# Antibody recognition of a bacterial MIP18 family-like protein

The target was a bacterial MIP18 family-like domain-containing protein, and the sequence studied may represent only one domain of it. Its binding site lay mainly on the C-terminal tail and a nearby loop, where acidic side chains were interspersed with aromatic and aliphatic ones.

Target sequence: MSEEASVTNRPVWKAESQDQAKADAVRDGLREIMDPEIGLSIIELGLVRDLEFQPDKTWLQMIMTTPFCPYGPALLEMTRRKAEEVSGAPTTIEMGMDMWDPSMMEEGAGAEWGLF

The binder was an antibody Fv of 234 residues.

Starting design: VH: QVQLVQSGAEVKKPGASVKVSCKASGYTSTSAVIHWVRQAPGQGLEWMGYIIEILGIAKYAQNFQDRVTMTRDTSISTAYMELSRLRSDDTAVYYCARKSLRRRGGPRFTYWGQGTTVTVSS VL: DIVMSQSPSSLSASVGDRVTITCKSSQSVYDSRRKRKYLAWYQQKPGKSPKLLIYWADKRESGVPDRFSGSGSGTDFTLTISSLQPEDFATYYCQQALKGNTFGQGTKLEIK

Predicted starting complex, target first:
Amino acid sequence: MSEEASVTNRPVWKAESQDQAKADAVRDGLREIMDPEIGLSIIELGLVRDLEFQPDKTWLQMIMTTPFCPYGPALLEMTRRKAEEVSGAPTTIEMGMDMWDPSMMEEGAGAEWGLF
Amino acid sequence: QVQLVQSGAEVKKPGASVKVSCKASGYTSTSAVIHWVRQAPGQGLEWMGYIIEILGIAKYAQNFQDRVTMTRDTSISTAYMELSRLRSDDTAVYYCARKSLRRRGGPRFTYWGQGTTVTVSS
Amino acid sequence: DIVMSQSPSSLSASVGDRVTITCKSSQSVYDSRRKRKYLAWYQQKPGKSPKLLIYWADKRESGVPDRFSGSGSGTDFTLTISSLQPEDFATYYCQQALKGNTFGQGTKLEIK
């Protein structure tokens, strides 16, 4: 009956309806991947827009806080490797089309950054 | 160390606009978030919005959404708040403020500008 | 939006008194993942910018005297001045920063 789960701004992944425990494990692992300019994880920033477990791979959709981030390629590769490690399957990343906005952030992350 | 210095007092007529500047010194941070807070005479503090300097992204409190614009010029370390279609009840002291220099510094406005008095009268 | 309500609106007290100011939020300001209460307290003297006193509900900012302390949980928070000094004449504001930024309406403290 715990309800601390006020995660209204968190993206809802396809993987959550497939295997909630595994989706949660991937999310927790990806919290290690930090945006080097902001110093928050890609999960806290809401950069991982979707995750799906497919028969032969894990598919992940991601965006960046800015299209001109010089750290983008390294960040994508670290994300791919961590997701592969945790999910146990090869992982591919597709770039999303959305522009990043602070409303995509996980609840509380903005306050930790000092945004609010 | 960290210092936020605001532009001087302004007297405006109803319907005009005002643009207040906030020049930062004592830190080198492209990830700074500059907040604006106003205080009408004898009243409390009212948050107006913020700008994320590195991204140029601003977010505004609902009450100001259609009248406020927050910008910055990173080459001179200056943030701006412009309020348009001024009314007499916009008479207030306008502050810029910044939270801790720590990336995870939490909900604390550590640094405040000295305030800019804006008077709106006929 | 989280609404912040302070009480009392004003009070008078003597030097040496223990003073308590309360702040109530319309919803929790606690982040369970980070285990932080996103609440701060400010002091403002006439003609001056606000000065940060307390953050994360109970942490004292550097340079703030020991007589200032914060406490609380859930939606109810308290600023305590354990032994009031003449320089503590000011208005005090609470502020939440979990969802946007919202200040309480202020508590004016007058020294008798």

Residues were numbered sequentially along each chain, with H: and L: marking the binder's heavy and light chains and no prefix marking the target. The structures and every effect on binding were computed by a predictive model, and none was measured. Each mutant was made from the best design so far, called the template.

In the starting complex, H:V33, H:H35, H:Y50 and H:I52 surrounded L115, while H:K99, L:A97 and L:N101 were among the residues touching the terminal F116. Both H:R104 and L:R34 formed salt bridges with E44.

## The base of CDR-H3

The mutant H:R108P scored above the starting design. Neither the arginine nor the proline held a steady contact with the target. Elsewhere in the loop, H:R103 lost its packing against G39 and H:G106 lost a backbone hydrogen bond to E112, so the contacts did not explain the gain. Proline restricts the backbone and may have favored a useful loop shape. This mutant became the template.

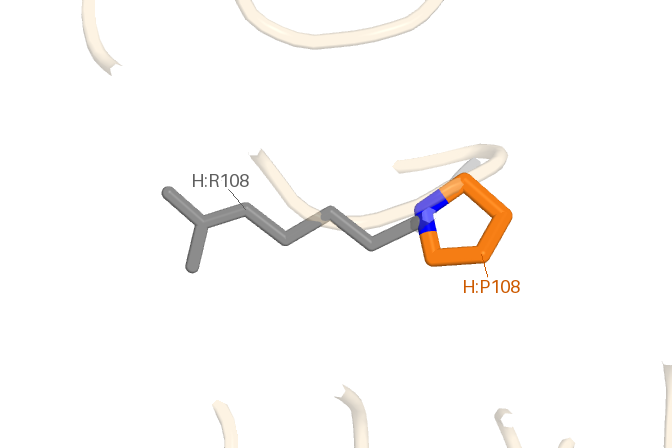
H:R108P is shown with no target residue close enough to draw, in the close-up scheme of gray for the old side chain, orange for the new and blue for the target. Dashes in these pictures mark polar contacts in a single prediction; the discussion ignores those that don't recur across predictions.

At the adjacent position, H:F109E was expected to help binding as well. Neither side chain engaged the target steadily, but the binder shifted its pose. H:V33 exchanged L115 for W113, H:H35 gained a hydrogen bond to the W113 backbone, and H:S31 came to rest against E37. Meanwhile H:Y50 left L115 and H:H35 left F116. Replacing an aromatic ring with a carboxylate probably acted indirectly, perhaps by changing how the tail fitted between the two chains. The mutation was kept, giving a template with both H:R108P and H:F109E.

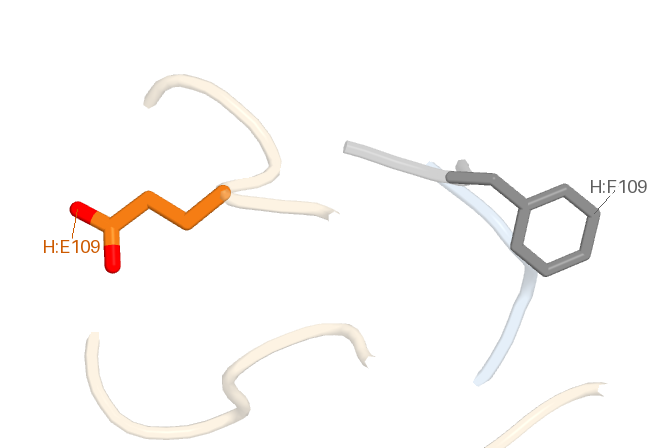
H:F109E is shown with the old binder laid onto the new pose and no target residue near enough to draw.

## CDR-L3 and CDR-L1

L:A97S, in CDR-L3, scored about level with the template and was not retained. Serine lay against F116 just as alanine had, suggesting that either small side chain fitted beside the ring and that the hydroxyl added little.

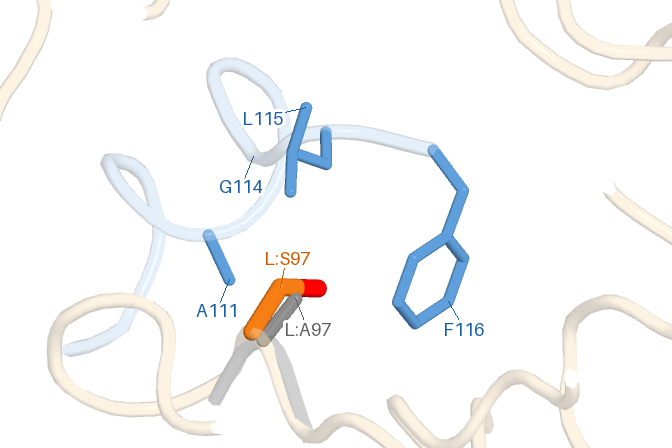
L:A97S is shown with target residues A111, G114, L115 and F116.

The CDR-L1 mutation L:R36K was expected neither to help nor to hurt. The arginine had no stable partner on the target, whereas the lysine formed a salt bridge with E112. Another bridge appeared between H:R102 and E37, while H:V33 lost contact with W113. Salt bridges often yield little when they compete with water, and the lost packing may have offset any benefit. The template kept its arginine.

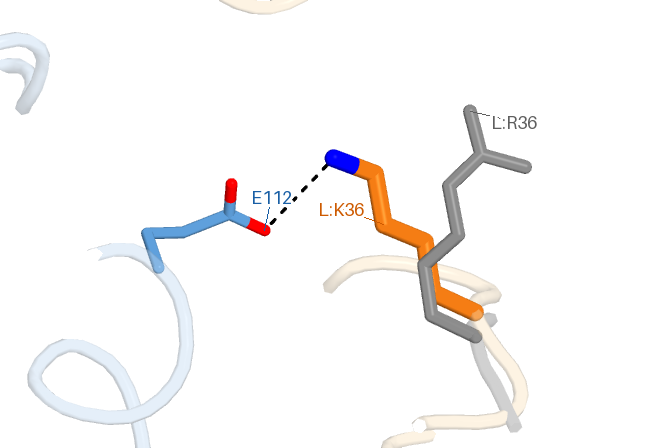
L:R36K is shown beside target residue E112.

In the same loop, L:R33L left the score essentially unchanged and was set aside. The arginine had formed a salt bridge with E106, but it had also packed against R31, bringing two positive charges together. Leucine preserved the packing against R31 while removing both the attraction and the repulsion, which may have roughly cancelled.

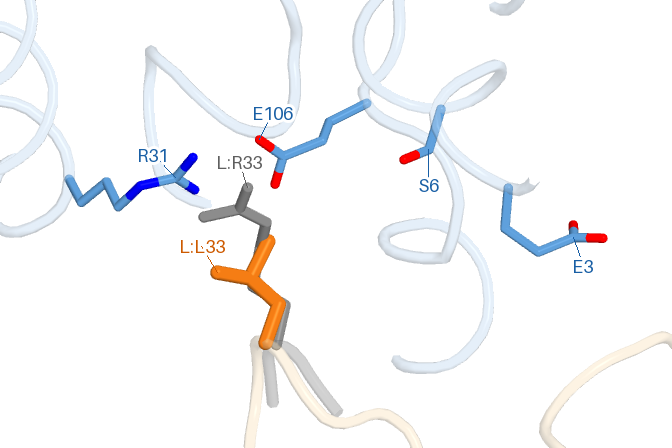
L:R33L is shown with target residues E3, S6, R31 and E106.

Back in CDR-L3, L:N101L scored on a par with the template and was not adopted. The asparagine's hydrogen bond to the L115 backbone gave way to nonpolar contact between leucine and L115. L:Y38 gained contact with E112, but H:V33 parted from W113, L:Q95 parted from L115, and H:H35 lost its hydrogen bond to G114. The new packing apparently did no more than replace what was lost.

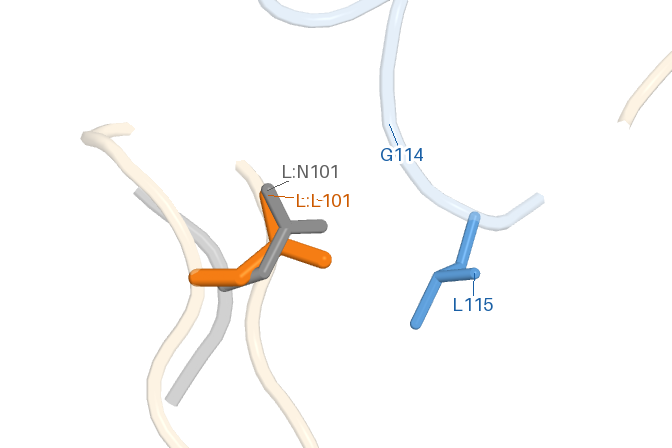
L:N101L is shown next to target residues G114 and L115.

## The heavy chain around W113

H:I52Y, in CDR-H2, scored below the template and was discarded. Isoleucine had rested against W113, and tyrosine reached both W113 and I38. However, H:S31 and H:I54 lost their packing against E37, and the hydrogen bond from H:H35 to G114 disappeared. The larger ring may have made its extra contact at the cost of displacing its neighbors.

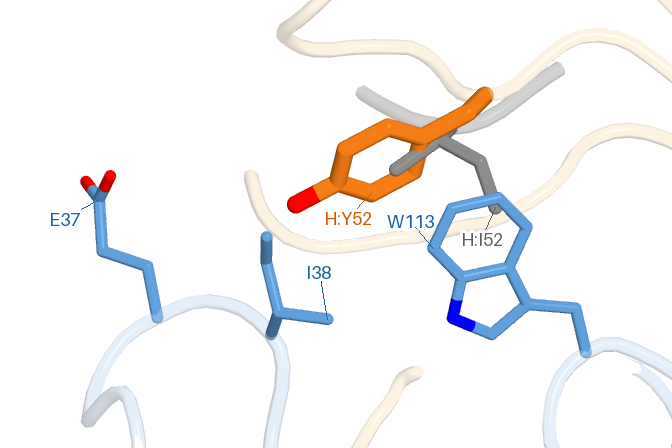
H:I52Y is shown among target residues E37, I38 and W113.

The CDR-H3 mutation H:L101S was expected to hurt binding. Leucine had touched both I38 and W113, spanning the target's loop and tail, while serine made no lasting contact. H:L55 picked up W113, but H:I57 lost W100 and H:H35 lost its bond to G114. A short polar side chain probably could not cover this hydrophobic patch, and leucine stayed in the template.

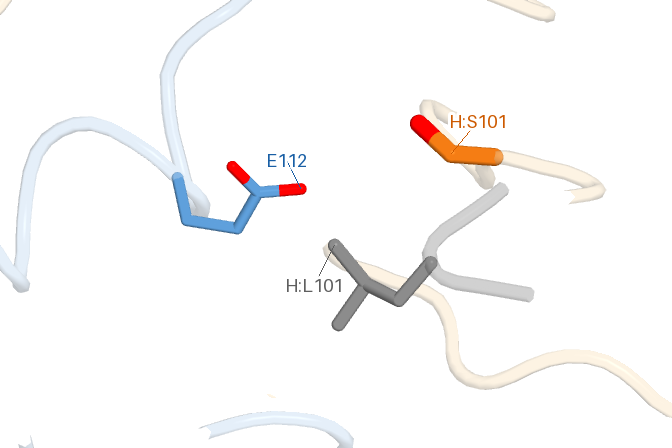
H:L101S is shown with target residue E112, with the old binder laid onto the new pose.

Little change in score followed H:Y50M in CDR-H2, so it was not carried forward. Methionine took over the tyrosine's contact with W113, although H:I57 no longer met W100. A flexible nonpolar side chain thus seemed an adequate substitute for the aromatic ring at this position.

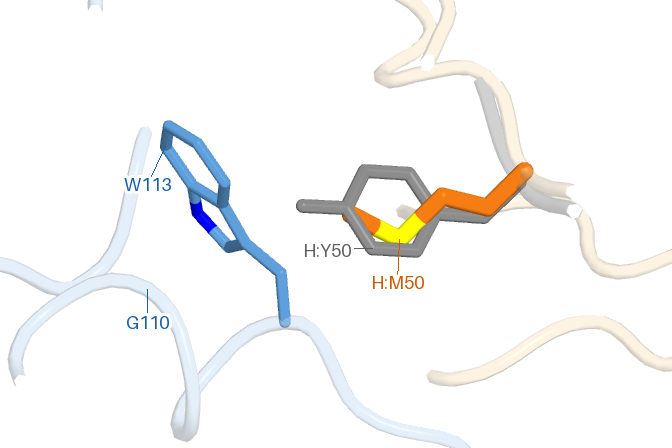
H:Y50M is shown with target residues G110 and W113.

## CDR-L1 and the heavy-chain loops

L:R33Q scored about the same as the template, which remained unchanged. Glutamine only grazed R31 and E106, giving up the arginine's packing and salt bridge along with its closeness to a like charge. Together with the leucine mutant, this suggested that the interactions at this position contributed little on balance.

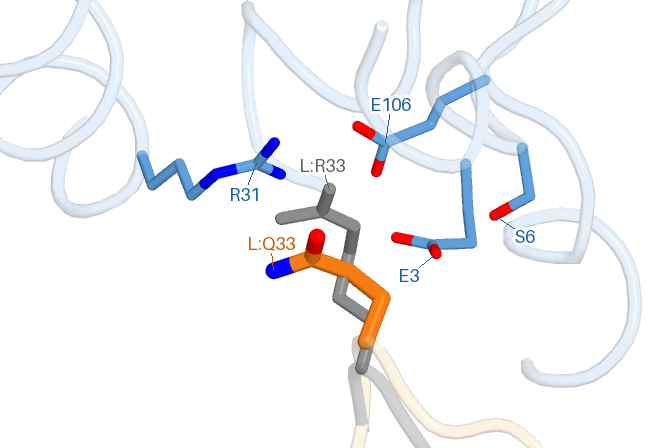
L:R33Q is shown with target residues E3, S6, R31 and E106.

In CDR-H3, H:K99W scored below the template and was dropped. Lysine had donated hydrogen bonds to the backbone of E112, G114 and F116 while lying against F116. Tryptophan made only glancing contact with these residues and L115. H:S31 also lost its packing against E37, and L:R34 lost its hydrogen bond to the E107 backbone. An ammonium group can gather several backbone oxygens at once, a role that the bulky indole apparently could not fill.

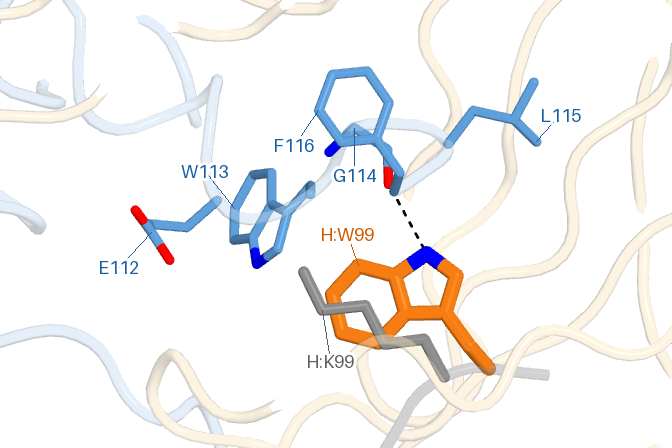
H:K99W is shown with target residues E112, W113, G114, L115 and F116.

H:L55R, in CDR-H2, scored far below the template and was rejected. Leucine had nestled against the hydrophobic I38 and W100, whereas arginine packed against D101 and formed a salt bridge with it. The pose shifted, bringing H:V33 onto P102, H:I52 onto S103 and H:K99 onto W113. H:S31 lost both its packing and its hydrogen bond to E37, and H:H35 lost its bond to G114. The charge probably suited the I38 and W100 surface poorly, and the new ion pair did not appear to compensate for the rearrangement.

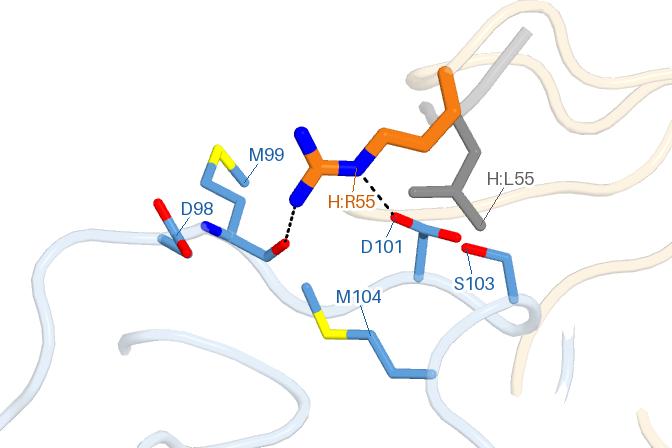
H:L55R is shown with target residues D98, M99, D101, S103 and M104, with the old binder laid onto the new pose.

The CDR-L1 mutation L:D31G was expected to hurt and was not kept. Aspartate had only brushed G108, and glycine had no steady contact, so the larger changes lay elsewhere. H:R104 lost its salt bridges with E44 and E112 and packed against G39 in place of E112, while L:R34 gained packing and a salt bridge with E112. The aspartate may have helped to organize the surrounding basic residues, or glycine may have loosened the loop.

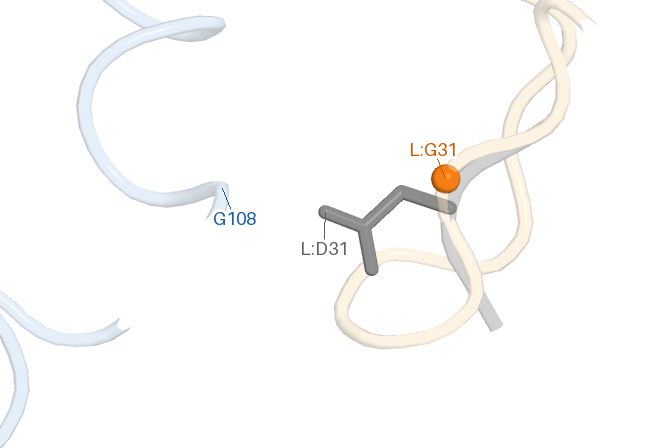
L:D31G is shown beside target residue G108.

## The CDR3 loops beside the tail

H:A97M, at the start of CDR-H3, scored roughly level with the template and was left out. Alanine had been in marginal contact with L115, and methionine held no steady contact. The pose nevertheless moved: H:V33 met G114 and L115, and H:Y50 returned to L115, while H:S31 lost its hold on E37 and H:H35 lost its bond to W113. These gains and losses may have balanced, although the contacts did not reveal why the binder moved.

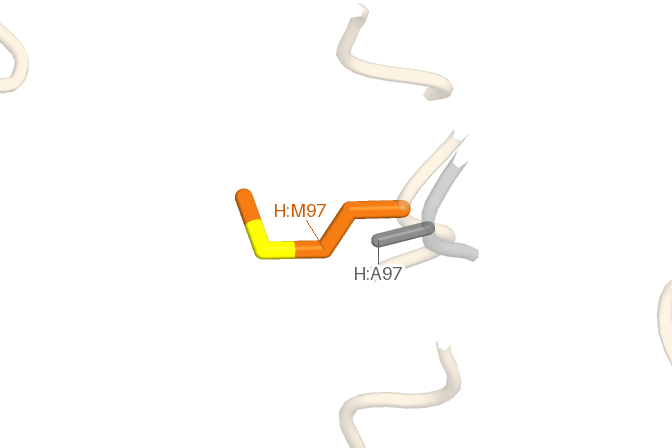
H:A97M is shown with the old binder laid onto the new pose and no target residue within drawing range.

No appreciable effect on binding was expected from L:L98V in CDR-L3. Leucine and valine each just skimmed A111, and L:Y55 lost contact with F116. Exchanging similar side chains at so peripheral a contact seemed to matter little, and the template stood.

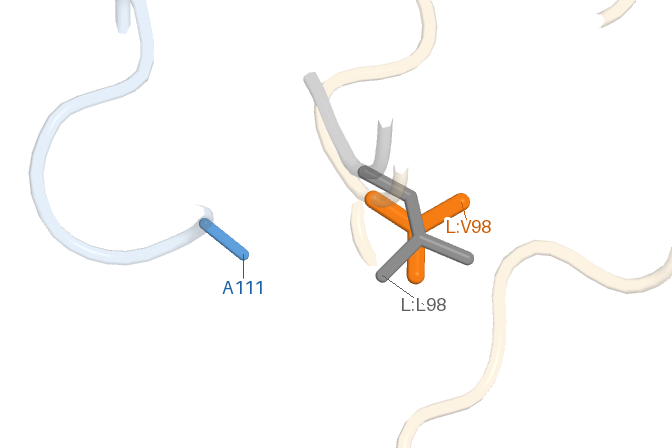
L:L98V is shown beside target residue A111.

## The interface as a whole

The best design carried H:R108P and H:F109E. It scored far above the starting design, and its interface was predicted with confidence.

Final design: VH: QVQLVQSGAEVKKPGASVKVSCKASGYTSTSAVIHWVRQAPGQGLEWMGYIIEILGIAKYAQNFQDRVTMTRDTSISTAYMELSRLRSDDTAVYYCARKSLRRRGGPPETYWGQGTTVTVSS VL: DIVMSQSPSSLSASVGDRVTITCKSSQSVYDSRRKRKYLAWYQQKPGKSPKLLIYWADKRESGVPDRFSGSGSGTDFTLTISSLQPEDFATYYCQQALKGNTFGQGTKLEIK

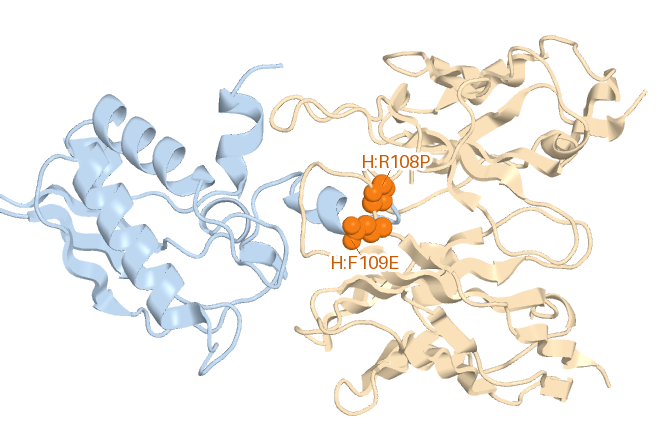
The whole final complex is shown with the target in pale blue, the binder in pale orange and the side chains changed by H:R108P and H:F109E as orange spheres.

The predictions favored a binder that enclosed the target's hydrophobic tail between its two chains. W113 lay against H:V33, H:Y50, H:I52 and H:L101, and L115 reached the framework residues H:W112 and L:F103. F116 was surrounded by residues including H:P108, L:Y55, L:W56 and L:A97. The tail's backbone was held by hydrogen bonds from H:H35, H:K99, H:T110 and L:N101, while H:R104 and L:R34 together paired with E44, E106 and E112.

At the base of CDR-H3, the predictions favored H:P108 and H:E109, probably through loop shape and pose. They also favored aliphatic side chains at H:I52, H:L55 and H:L101, a lysine at H:K99 to engage the backbone, and aspartate over glycine at L:D31. The changes to avoid were a bulky ring at H:I52 or H:K99, a small polar residue at H:L101 and, above all, arginine at H:L55. H:Y50, H:A97, L:R33, L:R36, L:A97, L:L98 and L:N101 tolerated the alternatives tried without gaining from them. An added salt bridge was not in itself enough to improve predicted binding, which was best served by keeping the hydrophobic patch covered and the tail's backbone hydrogen-bonded.